# Fitting a nanobody to a gamma-glutamylcyclotransferase AIG2-like protein

A phenylalanine on a target loop meets side chains from all three CDRs, the nanobody's binding loops. Beside it sits a glutamate, and elsewhere the site offers tyrosines, more glutamates and a hydrophobic patch. The target is a gamma-glutamylcyclotransferase AIG2-like domain-containing protein from Bacteroidota, possibly just one domain of it.

Target sequence: MQTSHLFVYGSLLSGFQSQAYEYIRKYFRLLGEATVNGTMYDMGEFPVVVPQKTGRVVRGELYQIINENEFSFAMAQLDDYEGLYPEEGEAVYYEREAVDVSFNNETLTAWVYWYNRDVSEKRIVESGDMREYLKGNKA

Starting nanobody: DVQLQASGGGSVQAGGSLRLSCVASQNISRFLALGWYRQVPGSQRERVALIYKDIIEYAGSVEGRFTISRDNAKNSIYLQMNNLKPEDSAVYYCRADGLEAYWGQGTQVTVSS

A model of the two together, with the target as the first chain:
């Protein structure tokens, strides 16, 4: 275990107030806005983020575990939410990795959930920001 | 492969309600996105509602009137359509996105004034 920080860029963002976010805020404290080196792609109906180095960043939020003794339990819940425990015959769409993130002009190591499937031929989302992507798709 | 079977369409007066159902042949908990689309003859299918993880999005024309939901135990996706208008008349299709996209066969909704 390399870190007890978590970087999120999708449904766990505080602004979405998802069920998963409400559960996770019991264990993690929001530190603020952060970025990670990575590339966001438009899959047609939803965006994904991969660790591909294209000189781009993904915008998101950095979190810190409140109680270190609860980190493993909290991450197990997130792993389940992200589908890292597939049922028989199901694909795994996400994996997590501890990587450097930029926060307040400092570098911190944080866990990130990456999309782990093919993005060939997909359009890059230049903003790298899920919130901007979703605004652009509203009719 | 995944099979989706949509039902619940029918005829209703303006202002009425309908509940569409879509049953999947596999666990829906592992799809990246689940949605409802509609199509009027001669037009492209338009997205009406989408669940992507815990993010829910609606087309502006139906926001506040339609509710998408899921029941993982029943492998089912629903669209509750309230305060229906004649312009909501269309064939409605459910869609599930995983490694590939899967479509239901469609169910007709007809709203008379």
């Amino acid at each position: 275990m390399q870190t007890s920080h978590l970087f999120v860029y999708g449904s766990l963002l505080s602004g979405f107030q998802s069920q998963a976010y409400e559960y996770i805020r019991k264990y993690f404290r929001l530190l603020g806005e952060a970025t990670v080196n990575g590339t966001m792609y438009d899959m047609g109906e939803f965006p994904v983020v991969v660790p591909q180095k294209t000189g781009r960043v993904v915008r998101g939020e950095l979190y810190q575990i409140i109680n270190e003794n609860e980190f493993s339990f909290a991450m197990a819940q997130l792993d389940d939410y992200e589908g890292l425990y597939p049922e028989e015959g199901e694909a795994v769409y996400y994996e997590r990795e501890a990587v450097d993130v930029s926060f307040n002009n400092e570098t911190l190591t944080a866990w990130v959930y990456w999309y782990n499937r093919d993005v060939s031929e997909k359009r890059i989302v230049e903003s790298g920001d899920m919130r901007e992507y979703l605004k652009g798709n509203k009719a | 492969d995944v099979q989706l079977q949509a039902s619940g369409g029918g005829s209703v007066q303006a202002g009425g309600s309908l509940r569409l159902s879509c049953v999947a042949s596999q666990n829906i908990s592992r799809f990246l996105a689940l949605g409802w689309y509609r199509q009027v003859p001669g037009s492209q299918r338009e997205r009406v509602a989408l669940i992507y993880k815990d993010i829910i999005e609606y087309a502006g024309s139906v926001e506040g009137r339609f509710t998408i939901s899921r029941d993982n135990a029943k492998n089912s996706i629903y669209l509750q359509m309230n305060n229906l208008k004649p312009e909501d008349s269309a064939v409605y299709y459910c869609r599930a996105d995983g490694l590939e996209a899967y479509w239901g066969q469609g169910t007709q909704v007809t709203v008379s004034s």

The structures are predicted, and every change in binding is computed from them rather than measured. Numbering runs sequentially along each chain and follows no antibody scheme.

That phenylalanine, target F46, initially lies against binder L32, A33, Y52 and D97, while target E45 meets binder Y37, R47 and R95. Each step alters the running best, which at first is the starting nanobody.

## L32S and G98Y

What happens with serine in CDR1 and tyrosine in CDR3? Predicted affinity is far lower. Binder L32 rests against target F46, Y93, Y94 and Y115, and G98 grazes target Y93. The variant cannot be placed reliably. Serine may leave the aromatic cluster unfilled, or tyrosine may crowd it, but this step cannot separate the two.

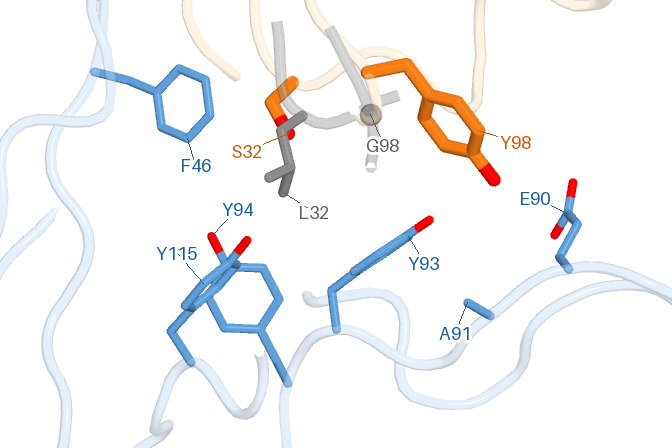
L32S and G98Y near target F46, Y93, Y94 and Y115, with old side chains gray, new ones orange and target residues blue. In every panel, a dashed line is a polar contact in that particular model; the text counts only contacts that most of the models share.

## K53F and I55T

How does CDR2 fare with phenylalanine at 53 and threonine at 55? It ranks far worse, with no trustworthy predicted arrangement. Binder K53 forms a salt bridge with target E82 and lies along S11, Y81 and Y94, while binder I55 meets target S11, F16 and L134. Losing the positive charge, the hydrophobic surface or both could explain the drop.

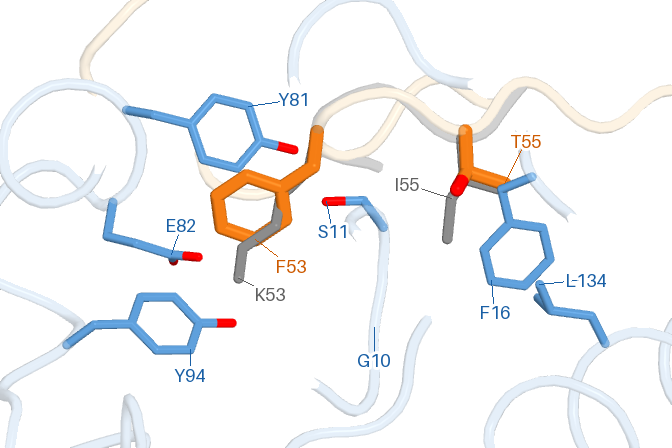
K53F and I55T, laid onto the earlier design's pose, near target S11, F16, Y81, E82, Y94 and L134.

## D54G

What follows when D54G removes a CDR2 side chain? A large predicted loss follows, and the binder's placement becomes uncertain. The aspartate contacts target S18 and Y81 and hydrogen-bonds to the backbone of A20. Aspartate suits the exposed backbone amides at the start of a helix, so glycine probably removes an anchor and may also loosen the loop.

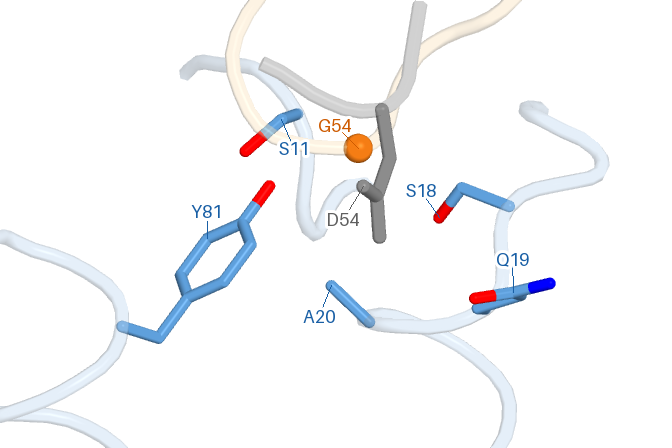
D54G beside target S18, Q19, A20 and Y81.

## E57F

Does it matter if a CDR2 glutamate becomes phenylalanine? E57F is predicted to bind more tightly and becomes the running best. The glutamate only brushes target L134, whereas the ring settles against both F16 and L134, a likely better match for these nonpolar residues. Elsewhere, binder D54 gains a hydrogen bond to target Y81, although binder R30, L32 and Y52 lose some contact.

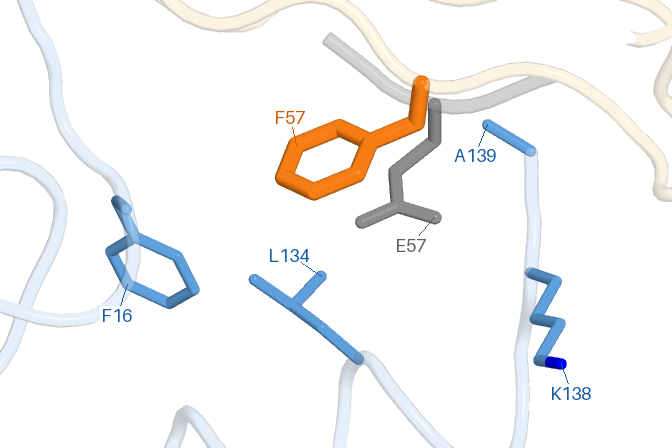
E57F near target F16, L134, K138 and A139.

## N27R

What does arginine do in place of N27 in CDR1? Predicted affinity is higher, and N27R is carried forward. The asparagine has no lasting partner on the target, but arginine forms salt bridges with target E87 and E90. Its length and positive charge seem to suit this acidic loop. Binder R30 also gains a salt bridge to target E90, while some hydrogen bonds disappear elsewhere.

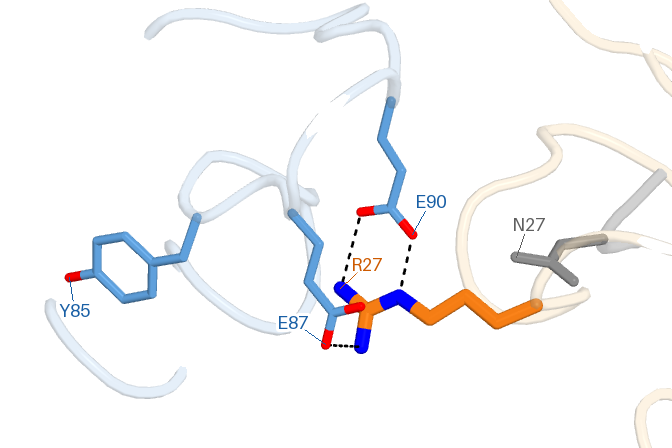
N27R near target Y85, E87 and E90.

## Y52R and I55R

And arginines at CDR2 positions 52 and 55? This pair comes out far behind in the prediction, without a dependable model of the complex. Binder Y52 lies against target F46, P47 and M130 and hydrogen-bonds to the P47 backbone. Binder I55 meets target S11, F16 and L134. Both settings are largely nonpolar, so burying a charge in either is probably costly.

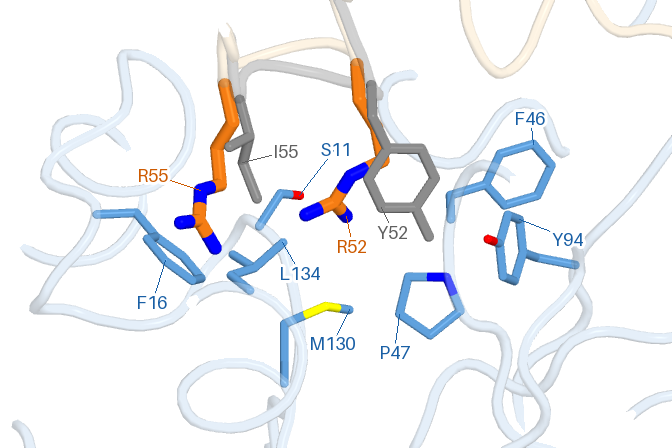
Y52R and I55R, laid onto the earlier design's pose, near target F16, F46, P47, M130 and L134.

## R30Y and L32V

How does CDR1 respond to tyrosine at 30 and valine at 32? The design ranks worse. Binder Y30 touches target E90 and A91 but lacks the arginine's salt bridge to E90 and its hydrogen bond to the Y85 backbone. The shorter V32 still reaches target F46 and Y93 but misses Y94. Either replacement could be responsible.

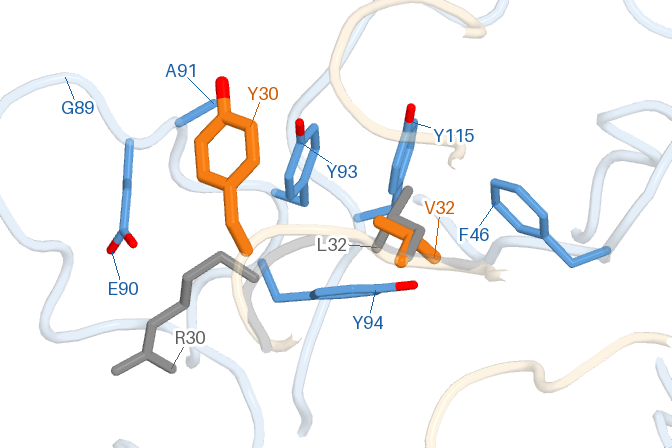
R30Y and L32V near target F46, E90, A91, Y93 and Y94.

## L50V, F57V and A59Y

What comes of shrinking CDR2 positions 50 and 57 while enlarging 59? Predicted affinity is about the same, so the running best stays. Binder V50 nearly loses the leucine's contact with target E45, and V57 meets target K138 instead of L134. Binder Y59 rests on target N137, where alanine only skimmed A139. Gains and losses may cancel.

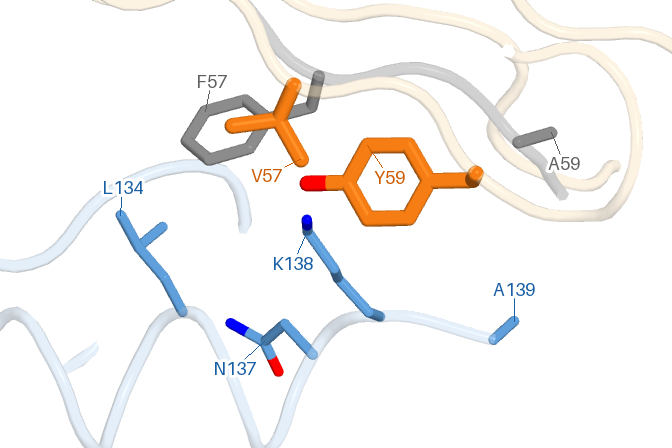
F57V and A59Y near target L134, N137, K138 and A139.

## L32W

What if tryptophan alone replaces L32 in CDR1? The variant is predicted to bind far more weakly and has no reliable placement. Leucine fits among target F46, Y93 and Y94. Aromatic neighbours can welcome another ring, but this space is probably too small or differently shaped for tryptophan.

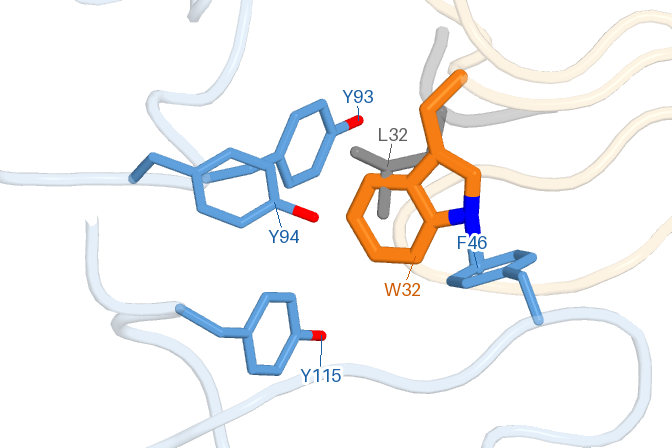
L32W among target F46, Y93, Y94 and Y115.

## L32F, Y58F and G98N

How does a replacement in each CDR add up? Together, L32F, Y58F and G98N rank far worse. Binder F32 keeps the leucine's aromatic partners, position 58 makes no steady contact either way, and N98 hydrogen-bonds to target Y93, which glycine hardly reached. Binder R30 loses its salt bridge to target E90, but the contacts do not readily explain so large a drop.

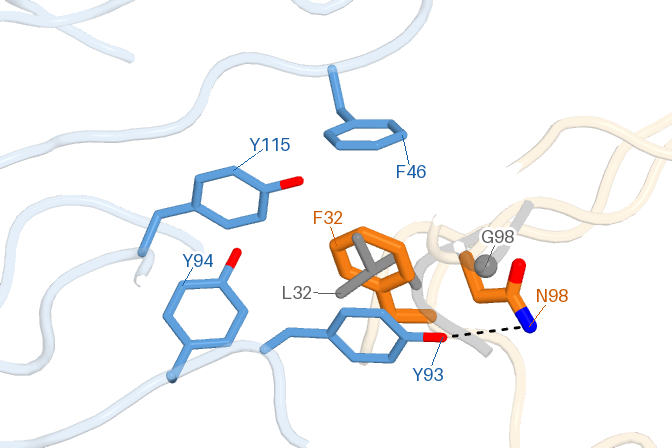
L32F and G98N near target F46, Y93, Y94 and Y115.

## S29R and I55L

Where do arginine at CDR1 position 29 and leucine at CDR2 position 55 lead? They give a predicted gain, and both join the running best. Unlike serine, which has no steady contact, R29 forms salt bridges with target E87 and E90, though binder R30 loses its own to E90. Binder L55 keeps target S11 and F16 but leaves L134, and binder D54 gains hydrogen bonds. The added charge is a plausible cause, but it is not tested alone.

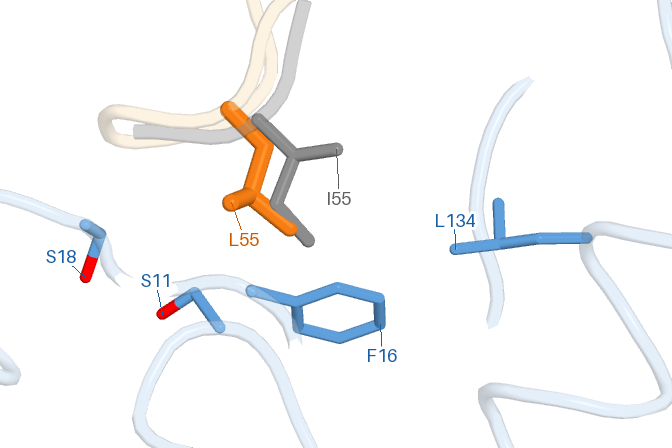
I55L near target S11, F16, S18 and L134.

## R27K, L55I and L99I

Do the conservative replacements R27K, L55I and L99I, one per CDR, make a difference? Predicted affinity is lower. Binder K27 still pairs with target E87, binder I55 still meets target S11 and F16, and binder I99 retains target A91, Y93 and R117. Binder R29 no longer lies against target E90, but otherwise the contacts offer little explanation.

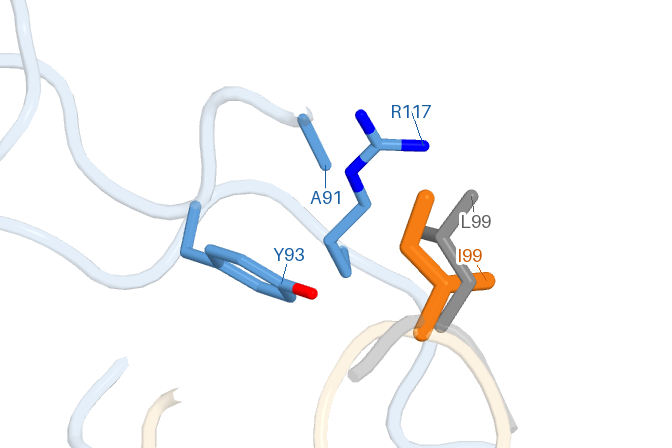
L99I beside target A91, Y93 and R117.

## R29Y and L32F

What do aromatic rings at CDR1 positions 29 and 32 bring? They bring a large predicted loss. Binder Y29 touches target E90 but cannot make the arginine's salt bridges to E87 and E90. Binder F32 only grazes target Y93, whereas leucine sits against both F46 and Y93. Poorer charge pairing and poorer fit may both contribute.

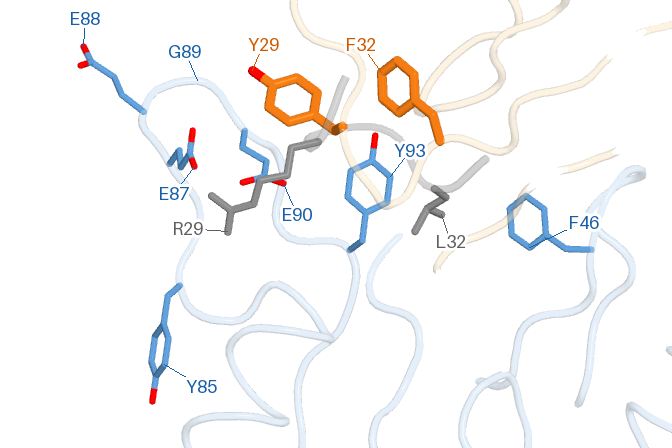
R29Y and L32F near target F46, E87, E90 and Y93.

## A59V and D97T

How do valine at CDR2 position 59 and threonine at CDR3 position 97 compare? They come out ahead in the prediction, and both are kept. Binder V59 turns a glancing touch on target A139 into close packing. Binder T97 trades the aspartate's contact with target F46 for a hydrogen bond to E45. Removing a negative charge near that glutamate may help, even though it loses packing with binder Y37 and its salt bridge with binder R47.

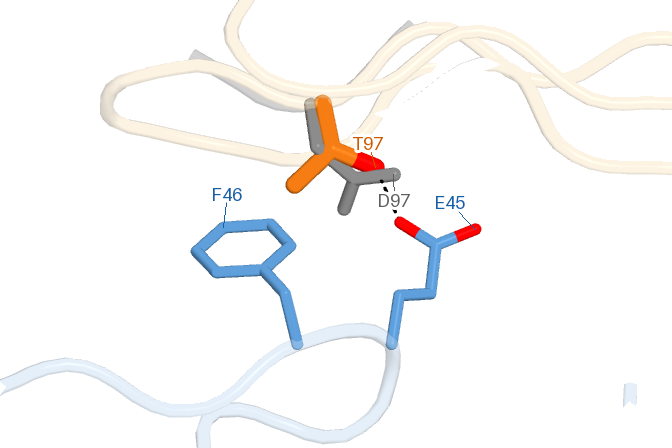
D97T beside target E45 and F46.

## V59A and T97Q

What if position 59 returns to alanine while 97 becomes glutamine? The pair ranks worse. Alanine gives up most of the contact with target A139. Glutamine exchanges the hydrogen bond to target E45 for one to the M43 backbone and lies against F46. Binder R29 also loses its salt bridge to target E87. The loss cannot be assigned to either replacement alone.

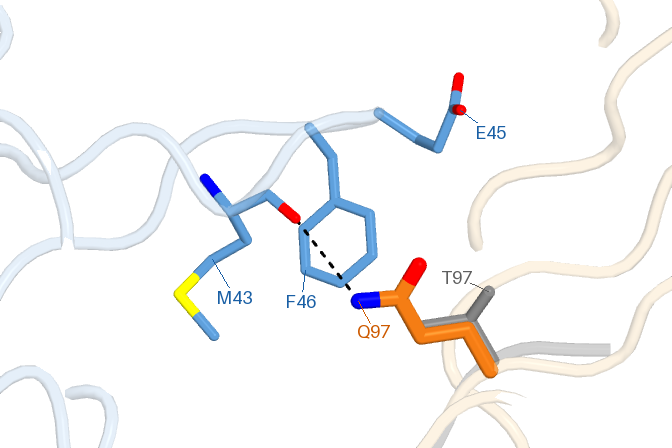
T97Q near target M43, E45 and F46.

## L99A

What is the effect of trimming L99 in CDR3 to alanine? The prediction is essentially unchanged, and the running best keeps leucine. Packing against target A91, Y93 and R117 disappears, while the hydrogen bond from the binder's backbone to Y93 survives. Despite its contacts, the leucine side chain apparently adds little.

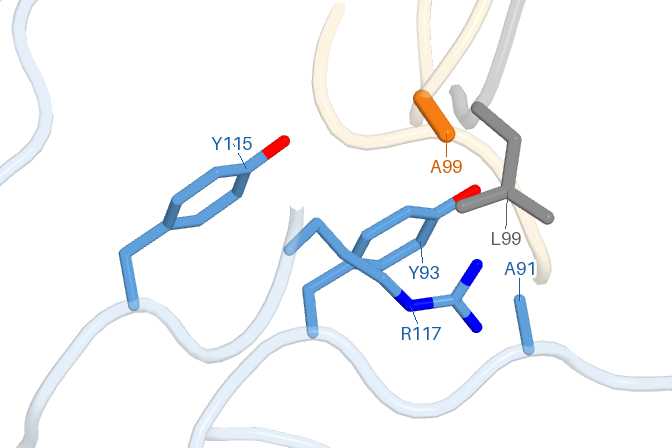
L99A near target A91, Y93, Y115 and R117.

## R95I, T97Q and L99A

How does CDR3 fare with R95I, T97Q and L99A together? It is predicted to bind more tightly, and all three are kept. Binder I95 lies against target E45 without the arginine's salt bridge, while framework R47 regains its bridge to that glutamate and Y37 its packing. Binder Q97 hydrogen-bonds to the target M43 backbone instead of E45 and rests against E45 and F46. Binder A99 keeps only faint contacts.

Since L99A alone is neutral and T97Q also appears in a losing pair, the gain may come from R95I or from a joint rearrangement around target E45.

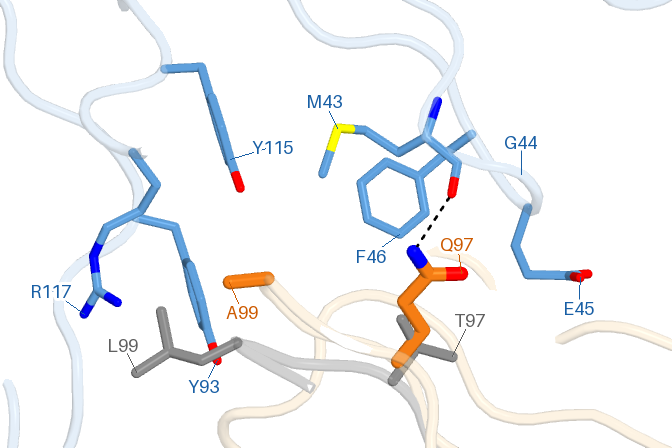
L99A and T97Q near target M43, E45, F46, Y93 and R117.

## The resulting design

The design from that last step is the overall best: DVQLQASGGGSVQAGGSLRLSCVASQRIRRFLALGWYRQVPGSQRERVALIYKDLIFYVGSVEGRFTISRDNAKNSIYLQMNNLKPEDSAVYYCIAQGAEAYWGQGTQVTVSS

It carries N27R, S29R, I55L, E57F, A59V, R95I, D97Q and L99A. It ranks far better than the start, and its interface is predicted with confidence, although real binding is untested.

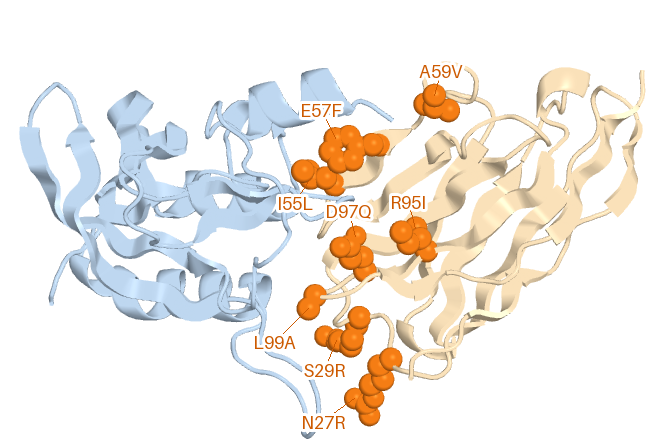
The whole final complex, with the target pale blue, the binder pale orange and side chains that differ from the start as orange spheres.

## What this target wants from a binder

Around target F46, the predictions favor binder L32 and Y52. Every variant that replaces L32 ranks worse, although only tryptophan is tested alone. They also favor D54 against the target's Q19 and A20 backbone, and K53 opposite target E82. The evidence for Y52 and K53 comes from paired replacements.

Facing target E87 and E90, the predictions favor arginines at binder 27, 29 and 30, though R29 shows no steady contact in the final model. Nonpolar binder L55, F57 and V59 suit target F16, L134 and A139. Near target E45, the favored combination is framework Y37 and R47 with uncharged I95 and Q97, while binder 99 can be small.

The predictions argue against resizing binder L32, removing the D54 side chain, and combinations that put polar or charged residues at 55 or exchange salt-bridging lysine or arginine for aromatic rings.